The starting design was an 83-residue minibinder that lay against the glucose-specific EIIA component of the bacterial phosphotransferase system, touching it with two helices. Every structure and outcome here was computed, so better and worse refer to predictions rather than measured affinities.

Target sequence: MFAIFKSKKHSFNATQNGRLLRMEDVPDDMFSEKMLGDGFAILPSDENVYAPIAGEVTSIYEGSNHCYGICSQDGLEILIHIGIDTVNLKNNAILPKVSLGQKIKENQLIAQVDIEKVRAEQLKLHTMTIITNMEKIKSFHIIEKDQISHGEKVLSYELA

Starting design: SSPLKPKNNVLAGKTKEELKELIRKELKEDPEEYFYSDDGSEKLFDLFFGEYINDEVTPEDEFFARIYFRNLYEKVKKEIEEE

Computed backbone of the complex, before any changes:
């Protein structure tokens, strides 16, 4: 019985290995002022980007492949935005590993980033995980840890 | 330059507080159209900013503008409910 109703984790995992940042510490005012919503960011140490929560891929920005929309089972609308100003990439630096409409599991590989290609364009690598419909969130907590590995729980939440 | 790219809590030359005031006015003047409808945020965005959509506005800029506006809309809606 309990296994059939498997409890929801109400959590997001780190998308990457690297340094965990609060949204307000992202070096871009749109993100740091939380204009799109709240969440966390990671300054990555390697190329791999993993799903922070299970859900369905609702959008992938064609061309630069830098921004991924996910709808979680809880109805959270999530953006994973790889890098800052990376909408301007034309050099195939970001390679999707998922498709529009795909159901994905937490910790599933969703993209790979050629870090040298992003740096060649003089763009920052911060990757933001943003809950864009924060009205569904009653409260949340982000762990106080500087260095993280992908798959570590970094954000826990309570639904409104 | 993109007139619809959200930046520094400004959208299309309007501050956060100006946007909230505009939203509040419409939610109170026509609540059936904008407050209680499932697409109230989208309709208000189109009313206020539909004419700003042009060739210089990327799909990403418009998408982010709609998210920012919806977040303000939800805040104003909550404020009215708590009055």
């Amino acid at each position: 019985m309990f296994a059939i109703f498997k409890s929801k984790k109400h959590s997001f995992n780190a998308t990457q290995n690297g340094r965990l940042l609060r949204m307000e510490d992202v070096p871009d005012d749109m993100f740091s002022e939380k204009m799109l919503g709240d969440g966390f960011a990671i300054l990555p140490s390697d190329e791999n980007v993993y799903a922070p929560i299970a859900g369905e891929v609702t959008s992938i920005y064609e061309g630069s492949n830098h921004c991924y929309g996910i709808c979680s089972q809880d109805g959270l609308e999530i953006l994973i935005h790889i890098g800052i100003d990376t909408v301007n990439l034309k050099n195939n630096a970001i390679l999707p590993k998922v498709s529009l409409g795909q159901k994905i599991k937490e910790n599933q590989l969703i993209a790979q980033v050629d870090i040298e290609k992003v740096r060649a364009e003089q763009l920052k690598l911060h990757t933001m995980t943003i809950i864009t419909n924060m009205e569904k969130i009653k409260s949340f907590h982000i762990i106080e840890k500087d260095q993280i590995s992908h798959g570590e729980k970094v954000l826990s939440y309570e639904l409104a | 330059s993109s007139p619809l790219k959200p930046k520094n809590n400004v959208l299309a030359g309007k501050t956060k507080e100006e946007l909230k005031e505009l939203i509040r006015k419409e939610l109170k003047e026509d609540p059936e159209e904008y407050f209680y409808s499932d697409d109230g945020s989208e309709k208000l965005f189109d009313l206020f900013f539909g004419e700003y959509i042009n060739d210089e506005v990327t799909p990403e800029d418009e998408f982010f503008a709609r998210i920012y506006f919806r977040n303000l809309y939800e805040k104003v809606k909550k404020e009215i409910e708590e009055e």

The binder's fifth helix made most of the contacts. Its Phe63, Phe64, Ile67 and Tyr68 covered a largely hydrophobic patch formed by the target's Met30, Met35, Leu36, Leu79, His81 and Thr132. At one end, binder Glu60 hydrogen-bonded to the target's His66. At the other, binder Arg70 and Asn71 made polar contacts, and Glu74 sat beside the target's like-charged Glu135. From the first helix, Pro6, Asn8 and Asn9 reached the target's Met35, Asp29 and Glu33, respectively. This was the initial working design, the one each candidate was built from and compared with until something replaced it.

The first candidate carried Pro59Tyr and Ile67Leu, and its predicted affinity was lower. Both positions lie in the fifth helix. Tyr59 rested against the target's Tyr61, which the proline had only grazed, and Leu67 kept the isoleucine's contacts with target Leu36 and Thr132. Binder Phe64 slipped off target Leu79, but these small shifts did not clearly explain the drop.

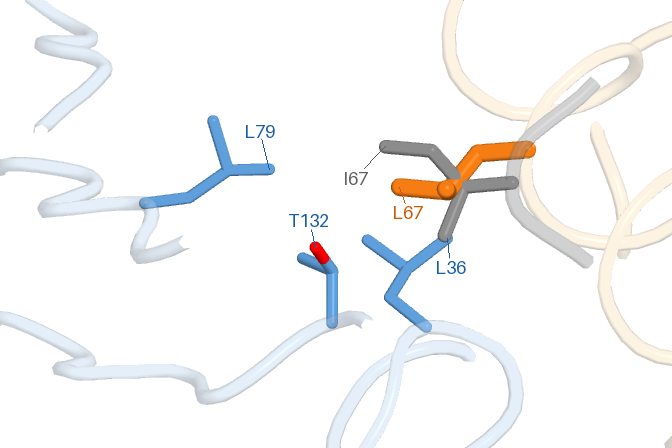
Ile67Leu beside target Leu36, Leu79 and Thr132, with the old side chain in gray, the new one in orange and the target's residues in blue. These views use one predicted model apiece and draw its polar contacts as dashes; a bond that most other predictions lack is treated as absent in the text.

With Pro6Lys, Lys7Val and Asn8Leu in the first helix, the binder was predicted to bind worse. Pro6 had leaned on the target's Met35, Lys7 had brushed Asp29 and Met35, and Asn8 had made a backbone hydrogen bond with Asp29. None of the replacements held a contact, suggesting that this stretch had loosened from the target.

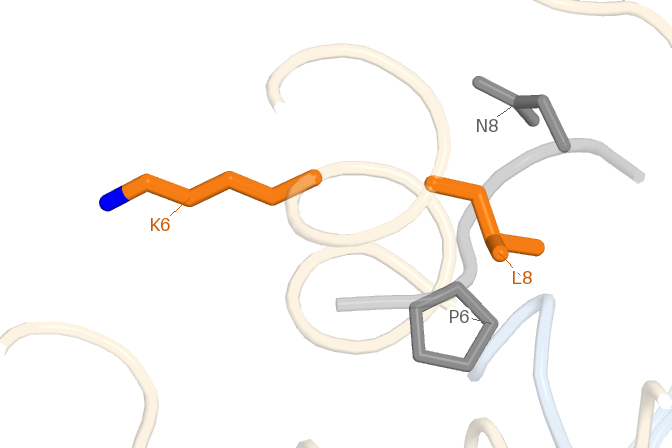
Asn8Leu and Pro6Lys, with the old binder laid onto the new pose and no target residue near enough to draw.

Lys5Ala, Asn9Pro and Arg70Ser together gave a far lower predicted affinity. Arg70 had formed a salt bridge with the target's Glu77 and hydrogen bonds with Thr132, including its backbone. Serine, short and uncharged, kept none of this. That was a plausible cause, although Pro9 also gave up the hydrogen bond to target Glu33, and Ala5 lost a faint touch on target Asp85.

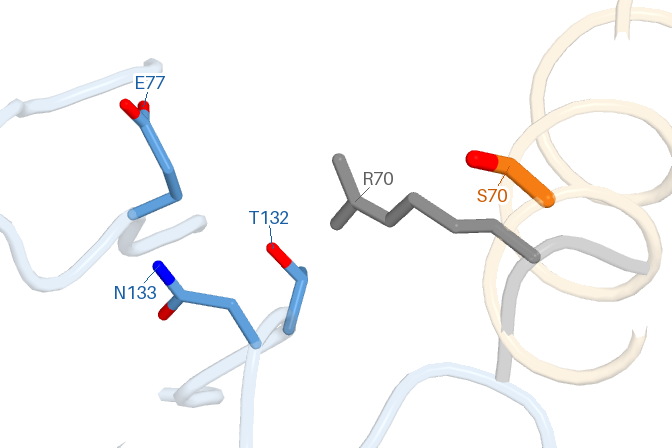
Arg70Ser with target Glu77, Thr132 and Asn133.

A candidate combining Tyr68Phe, Arg70Ile and Glu74Arg was predicted to bind much worse. Phe68 still lay on the target's Met35, and Arg74 replaced a like-charge pairing with salt bridges to target Glu77 and Glu135. Ile70, however, lost all of the arginine's contacts. A positive charge one turn along the helix apparently could not stand in for the one at position 70.

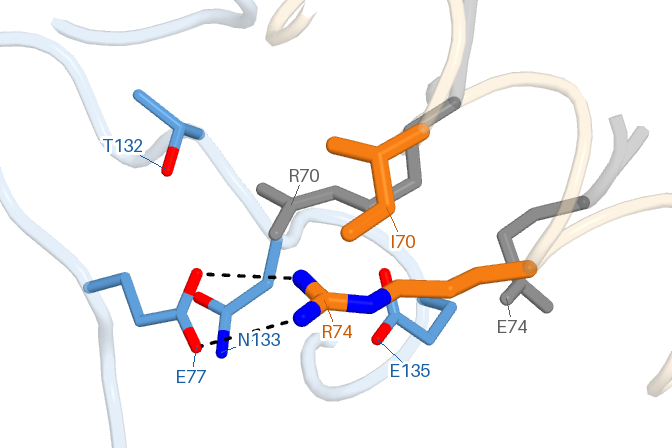
Glu74Arg and Arg70Ile with target Glu77, Thr132, Asn133 and Glu135.

Asp61Glu and Phe63Met left the predicted affinity about the same. Binder position 61 stayed out of contact, while Met63 traded the ring's packing against target Leu79 for a light touch on Cys67. Binder Pro59 and Glu60 gained contacts with target Tyr61, perhaps offsetting Phe64's loss of Leu79 and Arg70's lost bond to the Thr132 backbone. The working design was unchanged.

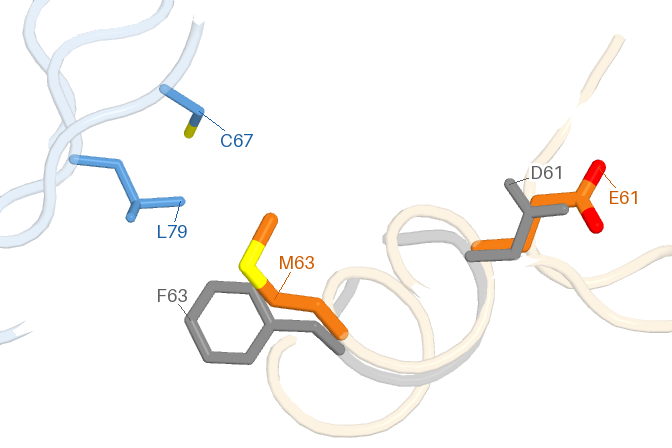
Phe63Met and Asp61Glu with target Cys67 and Leu79.

After Val10Leu, Glu60Ile and Asn71Leu, predicted affinity was far lower. The binder could not be placed reliably, so only the old contacts offered clues. Val10 had just skimmed the target's Met35, but Glu60 had nestled among target Tyr61, His66 and Val87, hydrogen-bonding to His66, and Asn71 had bonded to the backbone of target Leu36. Hydrocarbon side chains cannot make such bonds, which may have mattered at either site.

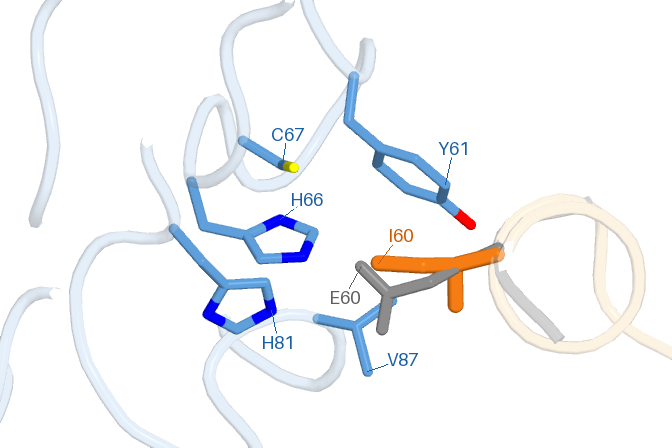
Glu60Ile, with the variant laid onto the earlier design's pose, among target Tyr61, His66, Cys67, His81 and Val87.

The combination of Lys5Asn, Ile67Leu and Arg70Thr was predicted to bind far worse. Its position on the target was uncertain, leaving the new contacts unknown. Lys5 had been marginal, and leucine at 67 had earlier preserved the local packing. Suspicion fell mostly on Thr70, which lacks the reach and charge that arginine offered the target's Glu77.

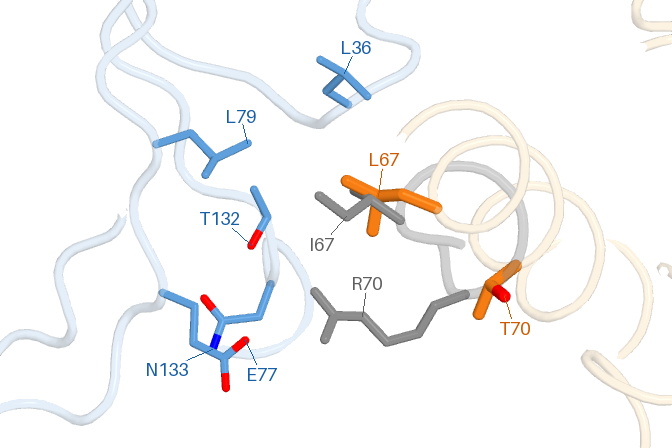
Ile67Leu and Arg70Thr with target Leu36, Glu77, Leu79, Thr132 and Asn133.

Next came Lys7Val, Asn9Ile and Tyr68Met, with a much lower predicted affinity. Ile9 dropped the hydrogen bond to the target's Glu33, yet Val7 settled against Met35, and Met68 spread from Met35 to Met30 and Leu36. Binder Lys5 even gained a salt bridge to target Asp28. The contacts did not account for so large a fall, though a flexible methionine may be a poor substitute for a rigid ring.

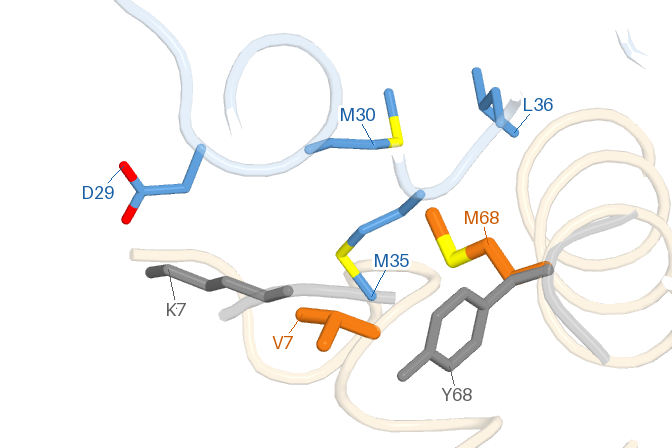
Tyr68Met and Lys7Val with target Asp29, Met30, Met35 and Leu36.

Pro6Phe, Asn8Lys and Asn9Met made a candidate that was predicted to bind worse. Phe6 extended the proline's contact with target Met35 to include Met30, and binder Lys7 picked up Met35 and a salt bridge to Glu33. The asparagines' hydrogen bonds with target Asp29 and Glu33 both disappeared, and the gains apparently did not compensate.

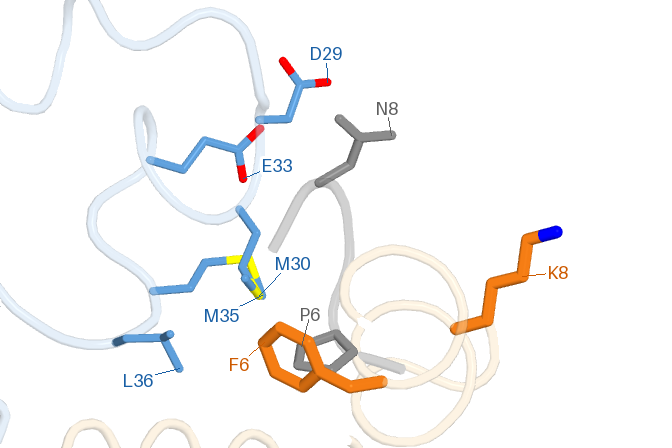
Pro6Phe and Asn8Lys with target Asp29, Met30, Glu33, Met35 and Leu36.

With Lys5Asp, Asn9Ile and Phe63Met, predicted affinity was essentially unchanged. Asp5 and Ile9 made no lasting contacts, but binder Lys7 took over the target's Glu33 with a salt bridge and leaned on Met35. Met63 again left target Leu79 and grazed Cys67. Neither Asn9 nor the ring at 63 seemed indispensable, at least when neighbors adjusted. The starting sequence remained the working design.

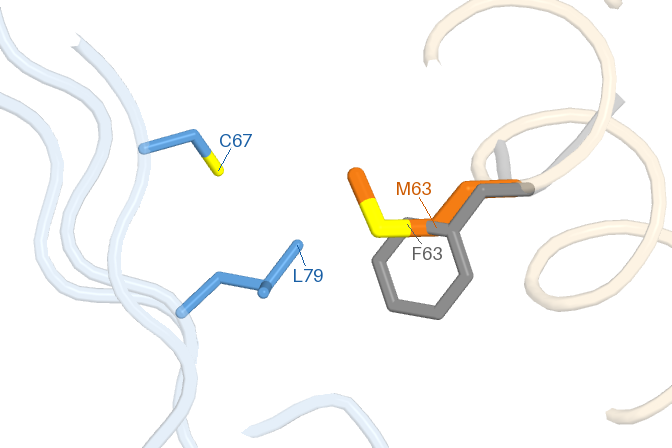
Phe63Met with target Cys67 and Leu79.

Predicted affinity for Asn9Leu, Tyr68Trp and Glu74Asp was far lower. Leu9 lost the bond to the target's Glu33, while Trp68 stayed on Met35. The shorter Asp74 no longer nestled against target Glu135 but remained near its negative charge, plausibly keeping the repulsion without the packing. Binder Arg70 also lost its bond to the backbone of target Thr132, so there were several possible causes.

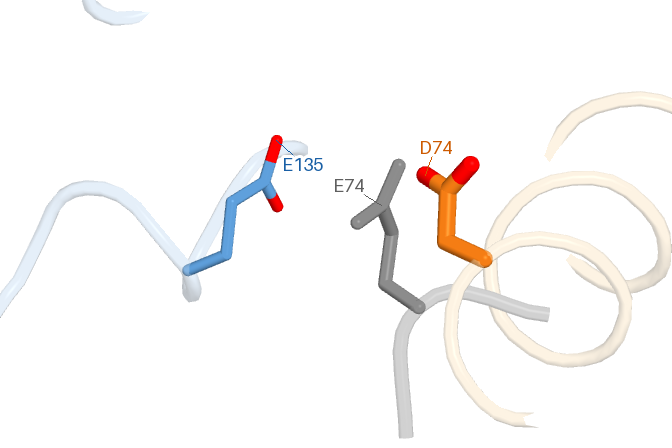
Glu74Asp with target Glu135.

The candidate bearing Pro6Lys, Asn8Leu and Asn9Gln was predicted to bind worse. Its first helix gave up the contacts those positions had made with the target's Met35, Asp29 and Glu33, and gained nothing in return. Even glutamine, with the same amide group as asparagine, did not keep the hydrogen bond to Glu33.

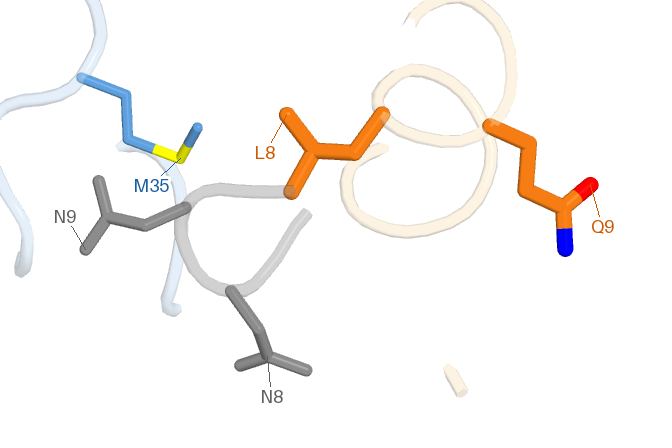
Asn8Leu and Asn9Gln near target Met35, with the old binder laid onto the new pose.

Lys7Val, Thr58Leu and Phe63Met gave a higher predicted affinity. In the loop before the fifth helix, Thr58 had only skimmed the target's Tyr61, whereas Leu58 lay against Val87, a natural hydrophobic partner. Val7 found target Met30, binder Pro59 settled on Tyr61, and Met63 lightly touched target Cys67 and Leu79. Since the other two mutations had appeared before without a gain, Leu58 was a tempting explanation, but it was never tested alone. All three entered the working design.

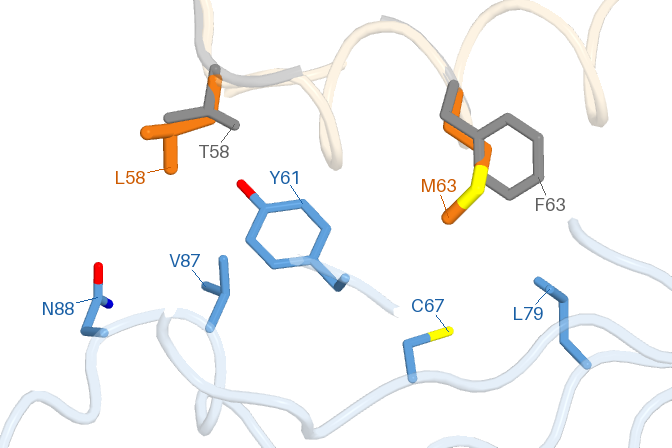
Thr58Leu and Phe63Met with target Tyr61, Cys67, Leu79, Val87 and Asn88.

Adding Pro59Ser, Phe64Ile and Tyr68Trp produced a binder predicted to bind much worse. Ser59 weakened the contact with the target's Tyr61. Ile64 kept target Leu36 and touched Met30, but no longer reached His81 as the phenylalanine had. Trp68 remained on target Met35, while binder Val7 came off Met30. Losing a flat ring in the middle of the patch may have hurt, though the other mutations could have contributed.

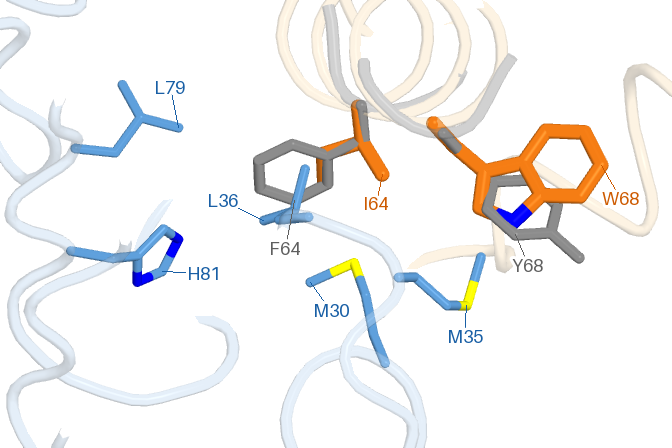
Phe64Ile and Tyr68Trp with target Met30, Met35, Leu36, Leu79 and His81.

Pro3Val and Leu4Lys made no real difference to predicted affinity. These positions at the start of the first helix had no lasting hold on the target before or after, consistent with the flat result. The pair was not adopted.

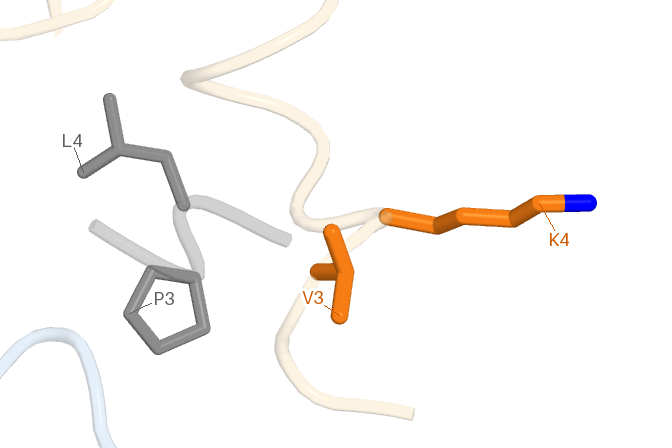
Leu4Lys and Pro3Val, with the old binder laid onto the new pose and no target residue near enough to draw.

A candidate with Leu4Lys, Val10Ile and Lys28Tyr was predicted to bind better. None of these binder positions, two in the first helix and one in the second, had a stable target contact with either side chain, so the interface did not explain the gain. An effect on the binder's own fold was possible. The three mutations were carried into the working design.

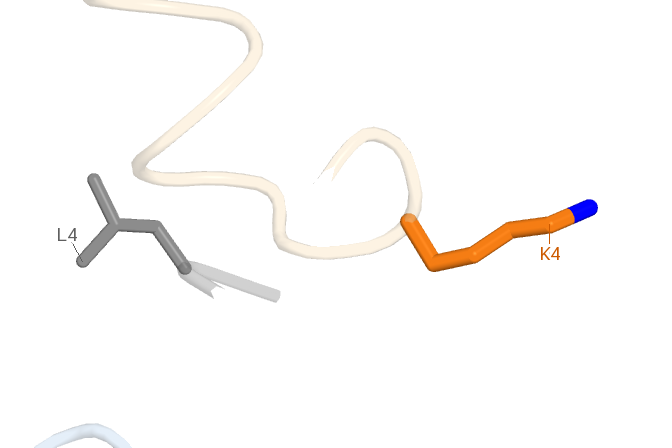
Leu4Lys, with the old binder laid onto the new pose and no target residue near enough to draw.

With Pro3Val and Pro6Lys added, predicted affinity was higher. Neither proline had been engaging the target in the working design. Val3 now rested on the target's Met30, Lys6 stayed clear, and binder Ser1 gained hydrogen bonds to target Asp28 and Asp29. Removing the prolines may have let the end of the chain lie differently along this acidic edge. Both mutations, each seen earlier in combinations that brought no gain, joined the working design.

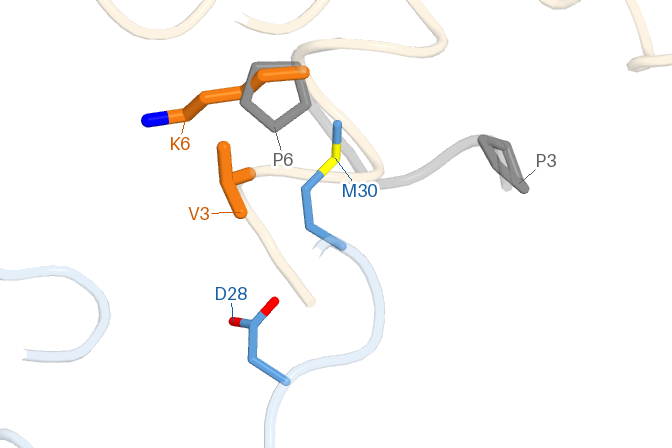
Pro3Val and Pro6Lys with target Asp28 and Met30, the old binder laid onto the new pose.

Glu60Asp and Tyr68Arg resulted in a lower predicted affinity. Glu60 had by then been hydrogen-bonding to the target's His66, His81 and Tyr61 while also touching Val87. Aspartate, with the same charge but one carbon shorter, kept only packing against Tyr61. Arg68 still lay on target Met35. The whole binder shifted, gaining contacts with target Phe31, Asp85 and Asn88 but losing Ser1's bonds to Asp29 and Lys4's salt bridge to Glu33. Reach at position 60 probably mattered, although Arg68 may have shared the blame.

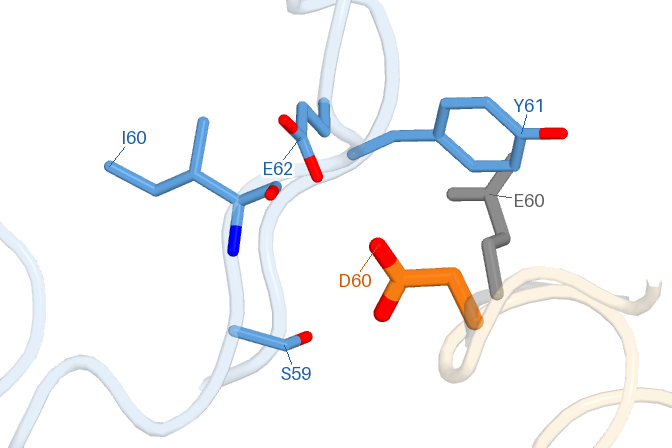
Glu60Asp with target Ser59, Ile60, Tyr61 and Glu62, the old binder laid onto the new pose.

The best design overall therefore carried Pro3Val, Leu4Lys, Pro6Lys, Lys7Val, Val10Ile, Lys28Tyr, Thr58Leu and Phe63Met. It was predicted to bind far better than the starting design, with a confidently modelled interface.

Final design: SSVKKKVNNILAGKTKEELKELIRKELYEDPEEYFYSDDGSEKLFDLFFGEYINDEVLPEDEMFARIYFRNLYEKVKKEIEEE

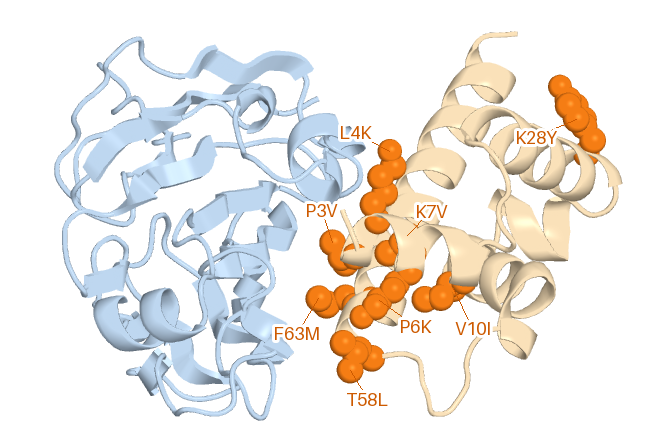
The whole final complex, with the target in pale blue, the binder in pale orange and side chains that differ from the start as orange spheres.

For this target, the predictions favored a helix with a hydrophobic middle and a long, charged side chain toward each end. In the middle, binder Phe64 covered the target's Met30, Phe31, Leu36 and His81, with Ile67 on Leu36 and Thr132 and Tyr68 on Met35. Position 63, over target Leu79, accepted phenylalanine or methionine. At the ends, binder Glu60 bonded to the target's His66 and His81, and Arg70 to Glu77 and Thr132.

Around that core, the favored design placed Leu58 on the target's Val87 and Pro59 on Tyr61. Its first helix offered small hydrophobic side chains, Val3 and Val7, to target Met30, while Ser1 and Lys4 supplied polar and positive partners for target Asp28, Asp29 and Glu33.

Because mutations always came in groups, the warnings are patterns rather than proofs. The predictions disfavored short or hydrophobic replacements for Arg70 and Glu60, loss of the ring at 64, and every substitute tried for Tyr68, even though each still touched target Met35. They also disfavored stripping first-helix contacts without supplying new ones, and gave no support for changing Glu74 merely because it sat near a like charge.